# Shaping a nanobody to the surface of a NUDIX hydrolase

The site on this actinomycete NUDIX hydrolase posed a problem of mixed chemistry: aspartates and arginines lay among small and aliphatic residues, across strands, helices and loops. A nanobody binder had to meet both charged and nonpolar surface. All structures and outcomes here were computed, so every binding verdict is a prediction from a modelled interface.

Target sequence: MTNLRGNPCDNTSVGVLITDPAGRLLLLRRATAPVGMAPVAGHVDDHGTPADAARREVTEEVGLTVRTLDPVADGWRPNACRRRPGPRGTGHHWFVYRAAVTGAVRADPEAAHEVGWYTPDEVRDLADRTVAHARGHVGAERFAEAPGIEPVWLRFLHDLALVDTATADLAAVDALAAGRPPRPRA

Starting nanobody: QVQLQESGGGLVQAGGSLRLSCAASGSISSFNVMGWYRQAPGKQRELVAAISRYGFTNYANSVKGRFTISRDNAANTVYLQMNSLKPEDTAVYYCNVRDPSEDYPSEDYWGQGTQVTVSS

Structure prediction before any mutation:
């Protein structure tokens, strides 16, 4: 059996934003590093196009079927990966989609400890927890017990104006996403 | 470097309308989000509306149904149509561009702000 942590990073990832009619966002409490709440996400690997990989990840991670898939963002992020470094070093070219879905959520325990729908206010609270951790105010053990948004995803949610995070706090979040230890501001 | 030029603010009576516009010039990546934030005296800046290059929109709950954000990608210009204005909408409105970069950290760009005053 191939160890998924042993496979090299392909430097390409997808993310899928799924909302319900009430405007809640589907987030997973990640079962693997990096710690945090994140949308459906995963490497493209050899699963075809980024859109093909996005559809596969939605089904595999949360048991839902994609009805529509619309791009909302793409670009490189120098975020750390749990896999060995790929040919482009540390980071991923991300393809981010919004999806309309059908079905009932059924979490894959290898992807997530839990899956839930989060209101905009709850997402803001999770973002604040990530900022506190990135700033060194909440240690790694406490963050793992009650995580905020996975750092690279806080950057994406900020960039899409789904949360608003101060510029100085974002610098700390970006450093955390890249695998740097938290560094309190002087 | 990105430069932002805002227009369209002013004084209006409650129930009235204003249209804000903001033109961005300079080098902007394909992954940009343009939007409007506002700040009333003594309050924190808050999102009003944002729109991505792909047409993804996000509105503050307080303005849904009254405000419409749109953009012209060829002109790098964002618009905010503000209808059914209330005194609570009184604030300085700031244009914002979020221009993610392959070289962290990405930069936010802000306009100088335009005053919107809604009289009762």
């Amino acid at each position: 059996m191939t160890n998924l942590r042993g496979n090299p990073c392909d430097n390409t990832s997808v993310g899928v934003l799924i909302t319900d009619p009430a405007g809640r966002l589907l987030l997973l409490r990640r079962a693997t590093a990096p710690v945090g709440m994140a949308p459906v996400a995963g490497h493209v690997d050899d699963h075809g196009t980024p859109a093909d990989a996005a559809r596969r990840e939605v089904t595999e991670e949360v048991g839902l079927t994609v009805r529509t898939l619309d791009p909302v963002a793409d670009g490189w992020r120098p975020n750390a990966c749990r896999r060995r470094p790929g040919p482009r070093g540390t980071g991923h070219h991300w393809f981010v989609y919004r999806a309309a879905v059908t079905g009932a959520v059924r979490a894959d325990p290898e992807a997530a400890h839990e899956v839930g729908w989060y209101t905009p206010d709850e997402v803001r609270d999770l973002a604040d927890r990530t900022v506190a951790h990135a700033r060194g105010h909440v240690g790694a053990e406490r963050f793992a017990e009650a995580p905020g948004i996975e750092p690279v995803w806080l950057r994406f949610l900020h960039d899409l104006a789904l949360v608003d995070t101060a510029t100085a706090d974002l610098a700390a979040v970006d450093a955390l996403a890249a695998g740097r230890p938290p560094r309190p501001r002087a | 470097q990105v430069q932002l030029q805002e227009s369209g603010g002013g004084l209006v009576q409650a129930g009235g309308s204003l249209r804000l516009s903001c033109a961005a010039s300079g080098s902007i990546s394909s992954f940009n989000v343009m939007g409007w934030y506002r700040q009333a005296p003594g309050k924190q800046r808050e999102l009003v509306a944002a729109i991505s290059r792909y047409g993804f929109t996000n509105y503050a709950n307080s303005v849904k149904g009254r405000f419409t954000i749109s953009r012209d990608n060829a002109a790098n210009t964002v618009y905010l149509q503000m209808n059914s204005l209330k005194p609570e909408d009184t604030a300085v409105y700031y244009c914002n561009v979020r221009d993610p970069s392959e070289d962290y950290p990405s930069e936010d760009y802000w306009g100088q702000g335009t005053q919107v005053t809604v009289s009762s």

Numbering runs sequentially along each chain, not by an antibody scheme. Every swap was made in the binder's current lead, and the residues it touched are the target's.

## 1. Positions 33, 56 and 98

Valine 33 to alanine, phenylalanine 56 to methionine and arginine 98 to tyrosine came together. The valine had touched Leu160, and the phenylalanine Val72, target Arg98 and Leu162. The arginine had hydrogen-bonded to the His158 backbone and salt-bridged Asp164. With these swaps included, the binder was predicted to fall far behind the current lead. No reliable pose emerged, though lost packing and charge pairing were plausible causes.

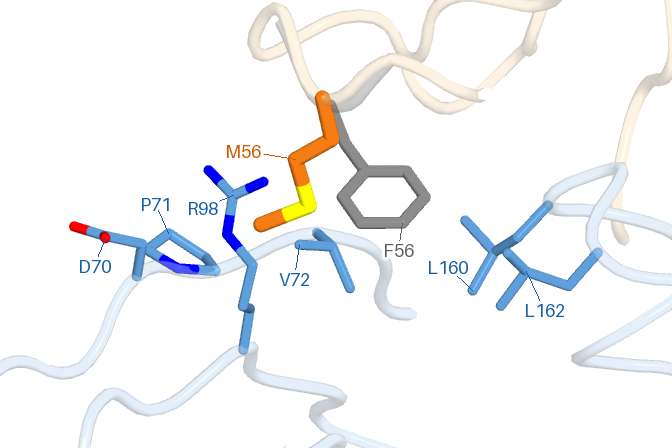
Phenylalanine 56 to methionine, overlaid on the earlier pose near target Val72, Arg98 and Leu162, with the old side chain gray, the new orange and target residues blue. Only one of the repeated predictions is pictured each time, with dashes for its possible hydrogen bonds; the discussion ignores those that don't recur across predictions.

## 2. Positions 98, 100 and 104

This mutant combined arginine 98 to aspartate, proline 100 to phenylalanine and tyrosine 104 to valine. The proline had rested on Asp159, and the tyrosine on Arg77, Pro78, Arg155 and Asp174. Following these swaps, predicted binding was far weaker. The pose was uncertain, but an aspartate might have repelled target Asp159 and Asp164.

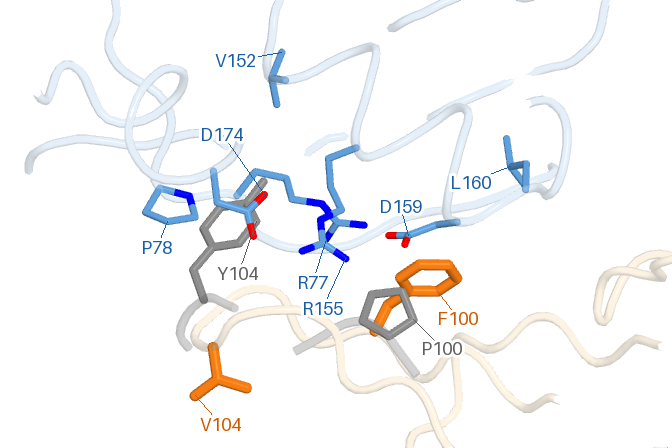
Tyrosine 104 to valine and proline 100 to phenylalanine, overlaid on the earlier pose near target Arg77, Pro78 and Asp159.

## 3. Positions 52, 56 and 98

Serine 52 to tryptophan, at a position grazing Val72, accompanied phenylalanine 56 to asparagine and arginine 98 to phenylalanine, at the contacts described above. The modelled interaction suffered greatly. Without a dependable pose, added bulk, lost packing and lost charge could not be separated.

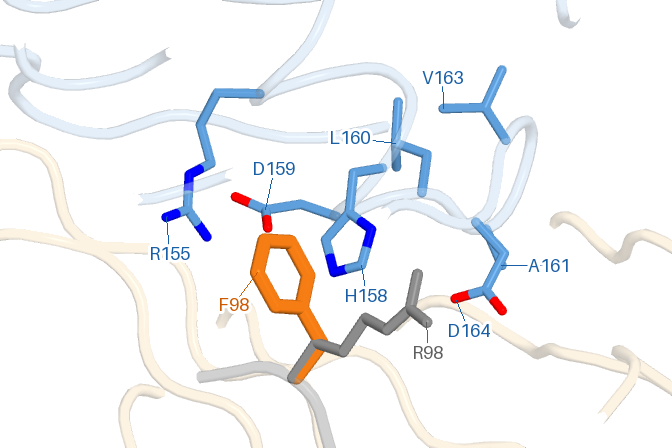
Arginine 98 to phenylalanine, overlaid on the earlier pose near target His158, Asp159 and Asp164.

## 4. Positions 56, 58 and 105

Phenylalanine 56 to threonine joined asparagine 58 to glutamine and proline 105 to tyrosine. The asparagine had hydrogen-bonded to the Ala161 backbone, while the proline skimmed Arg155 and Asp174. Carrying these, the binder was expected to underperform the current lead badly. Its placement was unresolved; glutamine may have been too long for the backbone bond.

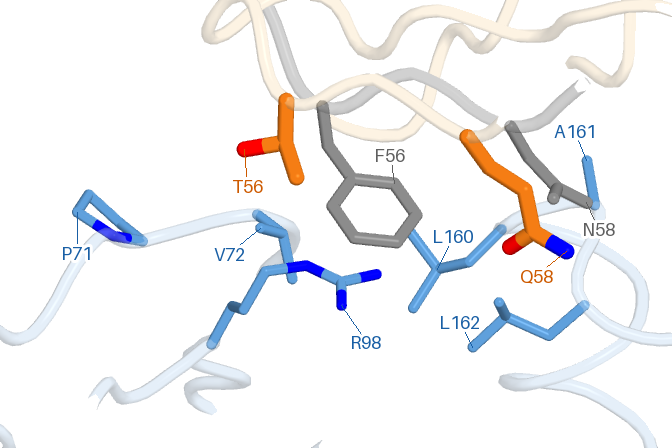
Phenylalanine 56 to threonine and asparagine 58 to glutamine near target Val72, Ala161 and Leu162.

## 5. Positions 98, 104 and 106

The swaps were arginine 98 to leucine, tyrosine 104 to lysine and serine 106 to aspartate, the serine having only brushed Arg155. Afterwards, the binder was predicted to hold the target much less tightly. No convincing complex formed, perhaps partly because lysine brought positive charge toward target Arg77 and Arg155.

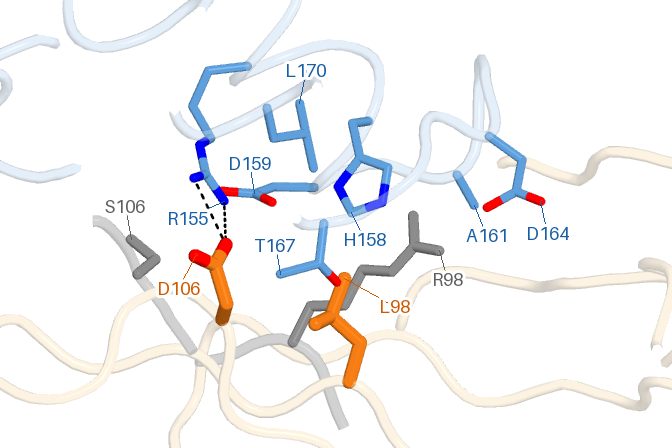
Arginine 98 to leucine and serine 106 to aspartate near target Arg155, Asp159 and Asp164.

## 6. Positions 57, 102 and 104

Threonine 57 to isoleucine, at a position without steady contact, came with glutamate 102 to glycine, which had grazed Trp76, and tyrosine 104 to phenylalanine. The computed interaction benefited, and this mutant became the current lead. Phenylalanine kept all the tyrosine's packing partners, suggesting that the hydroxyl was dispensable, and binder Pro100 gained Ala73. No single swap could be credited.

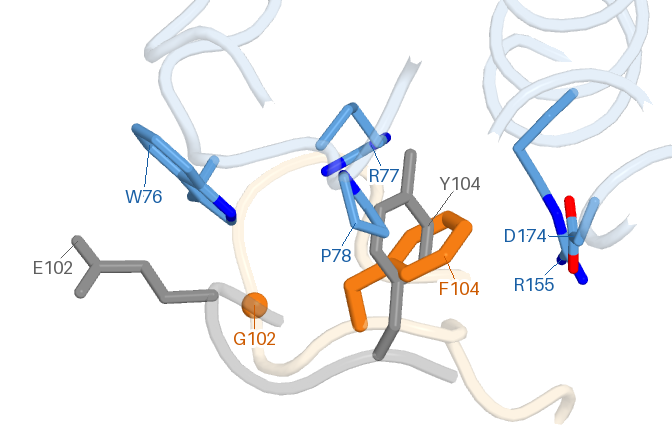
Tyrosine 104 to phenylalanine and glutamate 102 to glycine near target Trp76, Arg77 and Arg155, with the old binder overlaid on the new pose.

## 7. Positions 31, 54 and 104

Phenylalanine 31 to asparagine, tyrosine 54 to arginine and phenylalanine 104 to leucine replaced three rings. The first had covered Pro71 through Asp74, the second had skimmed Asp70, Pro71 and target Arg98, and the third had occupied the patch around Pro78. With these included, the binder was predicted to trail far behind. The pose was unreliable; diminished nonpolar packing was one possible explanation.

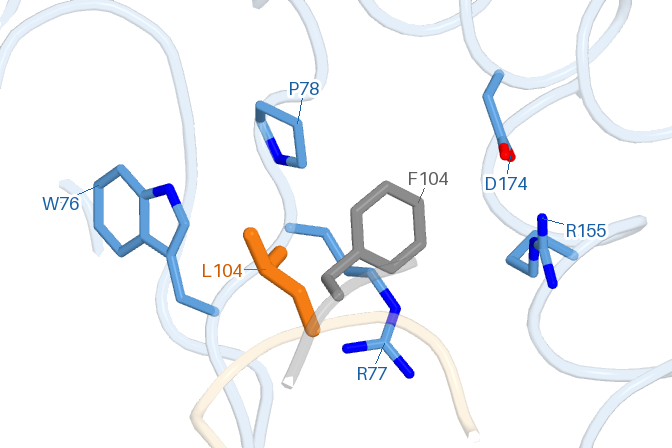
Phenylalanine 104 to leucine, overlaid on the earlier pose near target Arg77, Pro78 and Arg155.

## 8. Positions 55, 58 and 106

This mutant carried glycine 55 to arginine, asparagine 58 to lysine and serine 106 to threonine. In the current lead, these positions grazed target Arg98, bonded to the Ala161 backbone and bonded to Asp159, respectively. Following the swaps, expected binding was far weaker. Threonine kept its bond and the arginine's backbone gained one, but lysine lost the Ala161 bond and approached target Arg124, probably meeting repulsion.

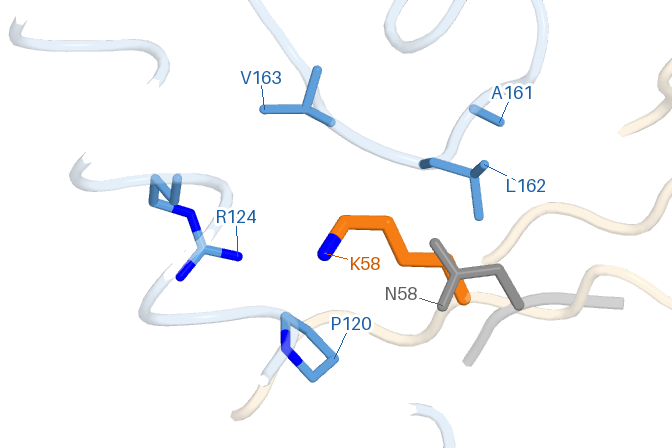
Asparagine 58 to lysine near target Arg124, Ala161 and Leu162.

## 9. Positions 100, 105 and 106

Proline 100 to alanine, where the ring had packed against Ala73, Asp159 and Leu160, joined proline 105 to lysine and serine 106 to arginine. The predicted interaction suffered heavily. The pose shifted, alanine and lysine made no lasting contact, and arginine bonded to His158 but sat near like-charged Arg155. Lost packing and repulsion probably outweighed a new salt bridge between binder Lys64 and target Asp121.

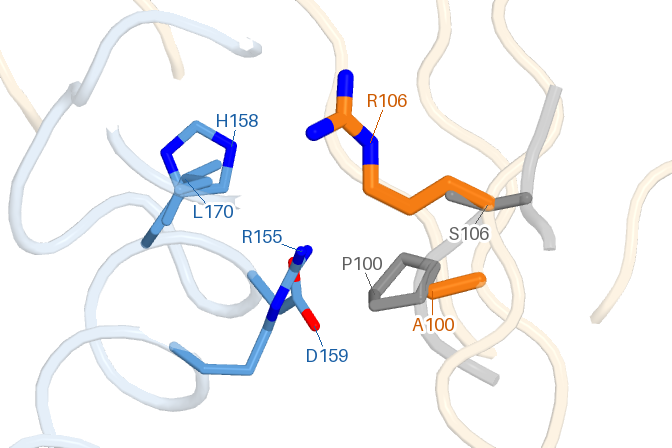
Proline 100 to alanine and serine 106 to arginine near target Arg155, His158 and Asp159, with the old binder overlaid on the new pose.

## 10. Positions 55, 56 and 108

Glycine 55 to arginine and phenylalanine 56 to methionine were combined with aspartate 108 to leucine. The phenylalanine by now also reached Leu17, and the aspartate brushed His158. So altered, the binder was predicted to underperform the current lead. Methionine preserved the ring's partners, while the other new residues touched nothing steadily. Binder Arg98 lost its packing on His158 and Asp159, which may have contributed.

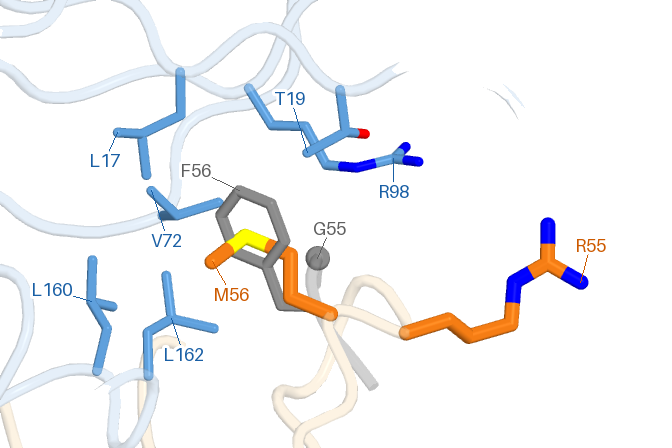
Phenylalanine 56 to methionine and glycine 55 to arginine near target Leu17, Val72, Arg98 and Leu162.

## 11. Positions 55, 105 and 108

Glycine 55 to threonine, proline 105 to leucine and aspartate 108 to tyrosine all altered residues that had made only glancing contact. Following them, modelled binding was much weaker. Tyrosine hydrogen-bonded to His158 and Asp159, but binder Arg98 stopped packing on His158, and binder Phe104 on Arg77 and Arg155. The new bonds apparently came at the expense of established contacts.

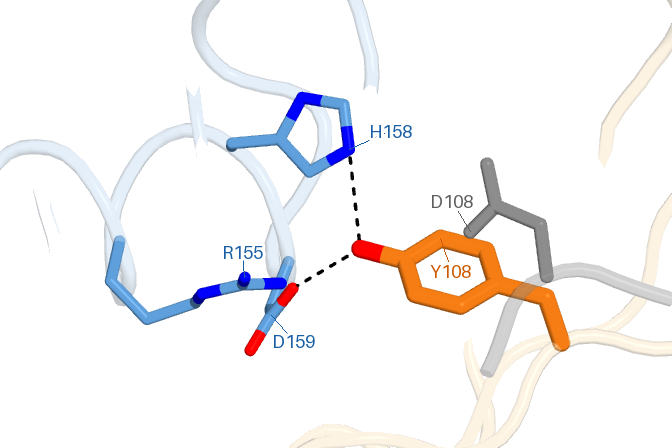
Aspartate 108 to tyrosine near target Arg155, His158 and Asp159.

## 12. Positions 56, 100 and 106

Phenylalanine 56 to isoleucine, proline 100 to leucine and serine 106 to valine changed residues facing Leu162, Leu160 and Asp159, respectively. The predicted interaction benefited, and all three swaps were carried forward. Isoleucine retained target Arg98 and Leu162, and valine packed on Asp159. Leucine kept the proline's packing and formed a backbone-to-backbone hydrogen bond with Asp74. Proline lacks an amide hydrogen, so freeing that donor may have helped, though it was not tested alone.

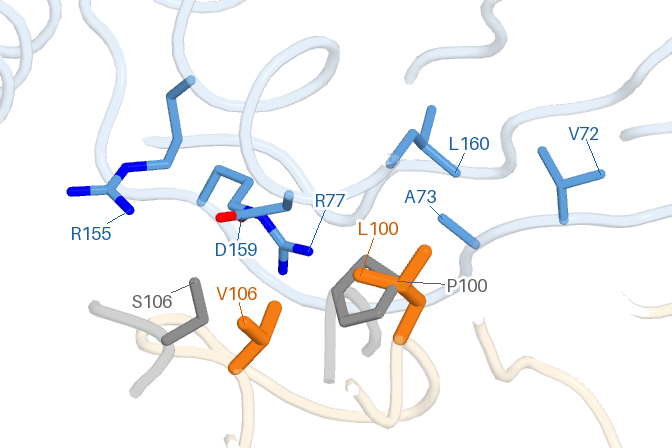
Proline 100 to leucine and serine 106 to valine near target Ala73, Asp159 and Leu160.

## 13. Positions 33, 54 and 59

The swaps were valine 33 to methionine, tyrosine 54 to aspartate and tyrosine 59 to tryptophan. The old residues had lain against Leu160, against Asp70 and faintly against Arg124, respectively. With these included, the binder was expected to lag far behind the current lead. Aspartate salt-bridged target Arg98, but binder Leu100 lost Leu160, which methionine still touched. Crowding there, or an acid placed near Asp70, could have been responsible.

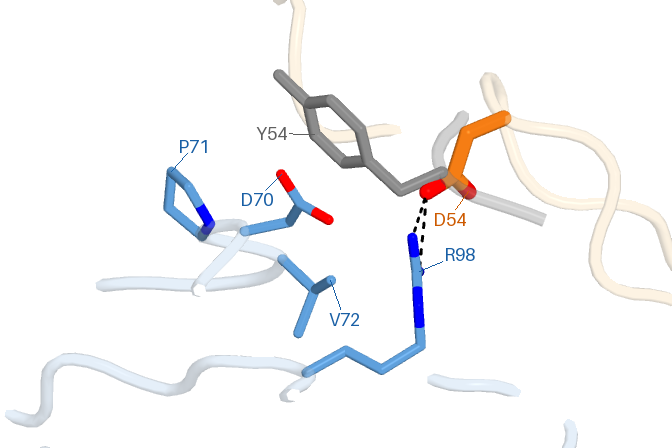
Tyrosine 54 to aspartate near target Asp70, Val72 and Arg98.

## 14. Positions 55, 98 and 102

Glycine 55 to valine, now away from the target, accompanied arginine 98 to lysine and glycine 102 to aspartate. The arginine had bonded to the His158 backbone, and glycine 102 to Asp74 and Arg77. After these swaps, predicted binding was weaker. The His158 and Asp74 bonds disappeared, suggesting that charge alone could not replace arginine and that glycine's flexibility suited this loop.

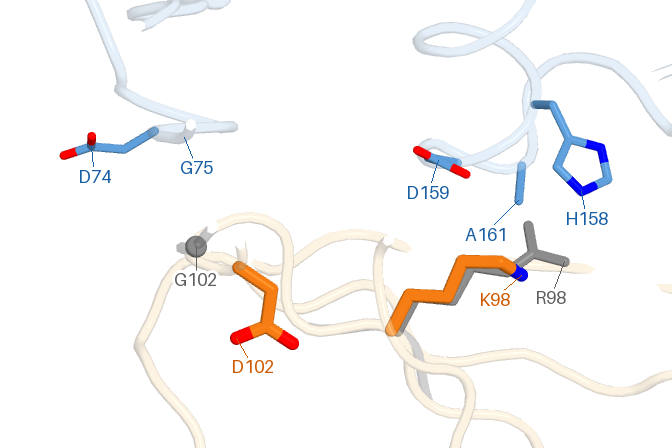
Glycine 102 to aspartate and arginine 98 to lysine near target Asp74, His158 and Asp159.

## 15. Positions 28, 31 and 54

Isoleucine 28 to leucine, outside the interface, joined phenylalanine 31 to isoleucine and tyrosine 54 to leucine, whose rings had covered Pro71 through Asp74, and Asp70, respectively. The computed interaction benefited, making this the current lead. Ile31 kept Pro71 and Val72, and Leu54 kept Asp70. Elsewhere, binder Asn61 bonded to Arg124 and binder Ser101 to Asp74. The smaller side chains perhaps let the binder settle better.

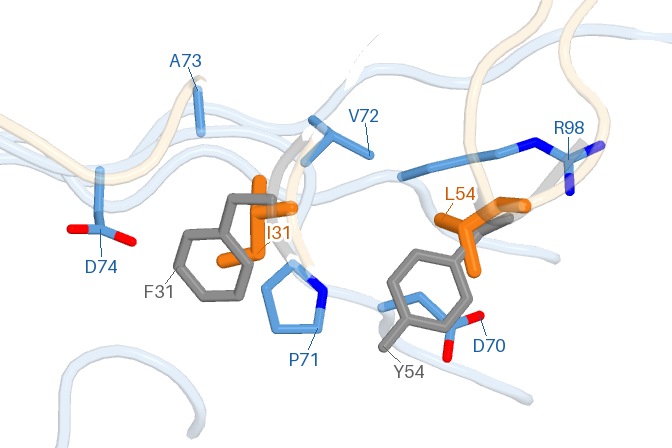
Phenylalanine 31 to isoleucine and tyrosine 54 to leucine near target Asp70, Pro71 and Val72.

## 16. Positions 54, 100 and 106

Leucine 54 to isoleucine, leucine 100 to isoleucine and valine 106 to glycine altered the packing on Asp70, Leu160 and Asp159. With these swaps, the binder was predicted to underperform the current lead by far. Both isoleucines retained their partners, but glycine lost Asp159, and binder Asn58 and Asn61 lost bonds to Leu162 and Arg124. The missing valine or the altered branching might have been responsible.

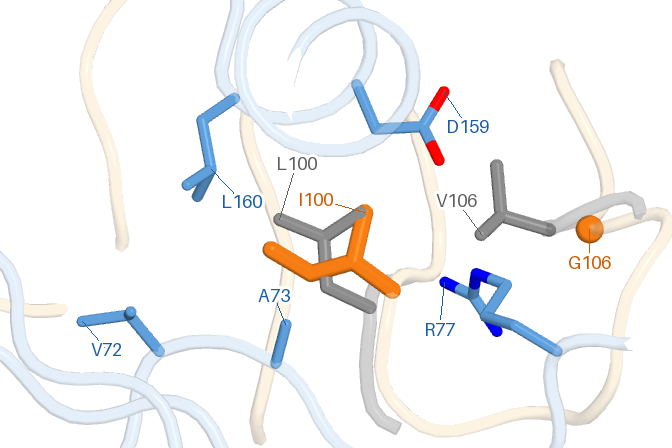
Leucine 100 to isoleucine and valine 106 to glycine near target Ala73, Asp159 and Leu160.

## What the target wants

Mutant 15, which also carried the swaps of mutants 6 and 12, was the best overall, with a confidently modelled interface and far better predicted binding than the starting nanobody.

Final nanobody: QVQLQESGGGLVQAGGSLRLSCAASGSLSSINVMGWYRQAPGKQRELVAAISRLGIINYANSVKGRFTISRDNAANTVYLQMNSLKPEDTAVYYCNVRDLSGDFPVEDYWGQGTQVTVSS

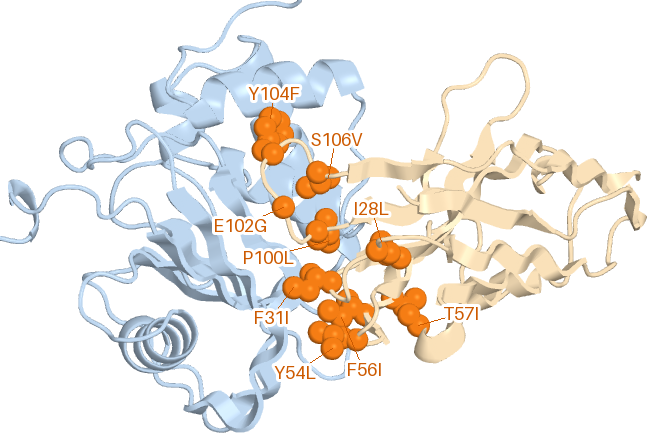
The final complex, with the target pale blue, the binder pale orange and side chains differing from the start as orange spheres.

Because swaps came in groups, the preferences remained inferences. In the binder's CDR3, the predictions favored arginine at 98 for the His158 and Asp159 backbone, leucine at 100 against Ala73 and Leu160, glycine at 102 beside Asp74, an aromatic ring at 104 over Arg77, Pro78 and Arg155, and valine at 106 on Asp159. Elsewhere, they favored aliphatic side chains at binder positions 31, 33, 54 and 56, and asparagine at 58 for the Ala161 and Leu162 backbone.

The predictions disfavored replacing binder Arg98, Gly55 or Pro105, bringing positive charge near target Arg124 or Arg155, and adding polar bonds at the cost of existing packing.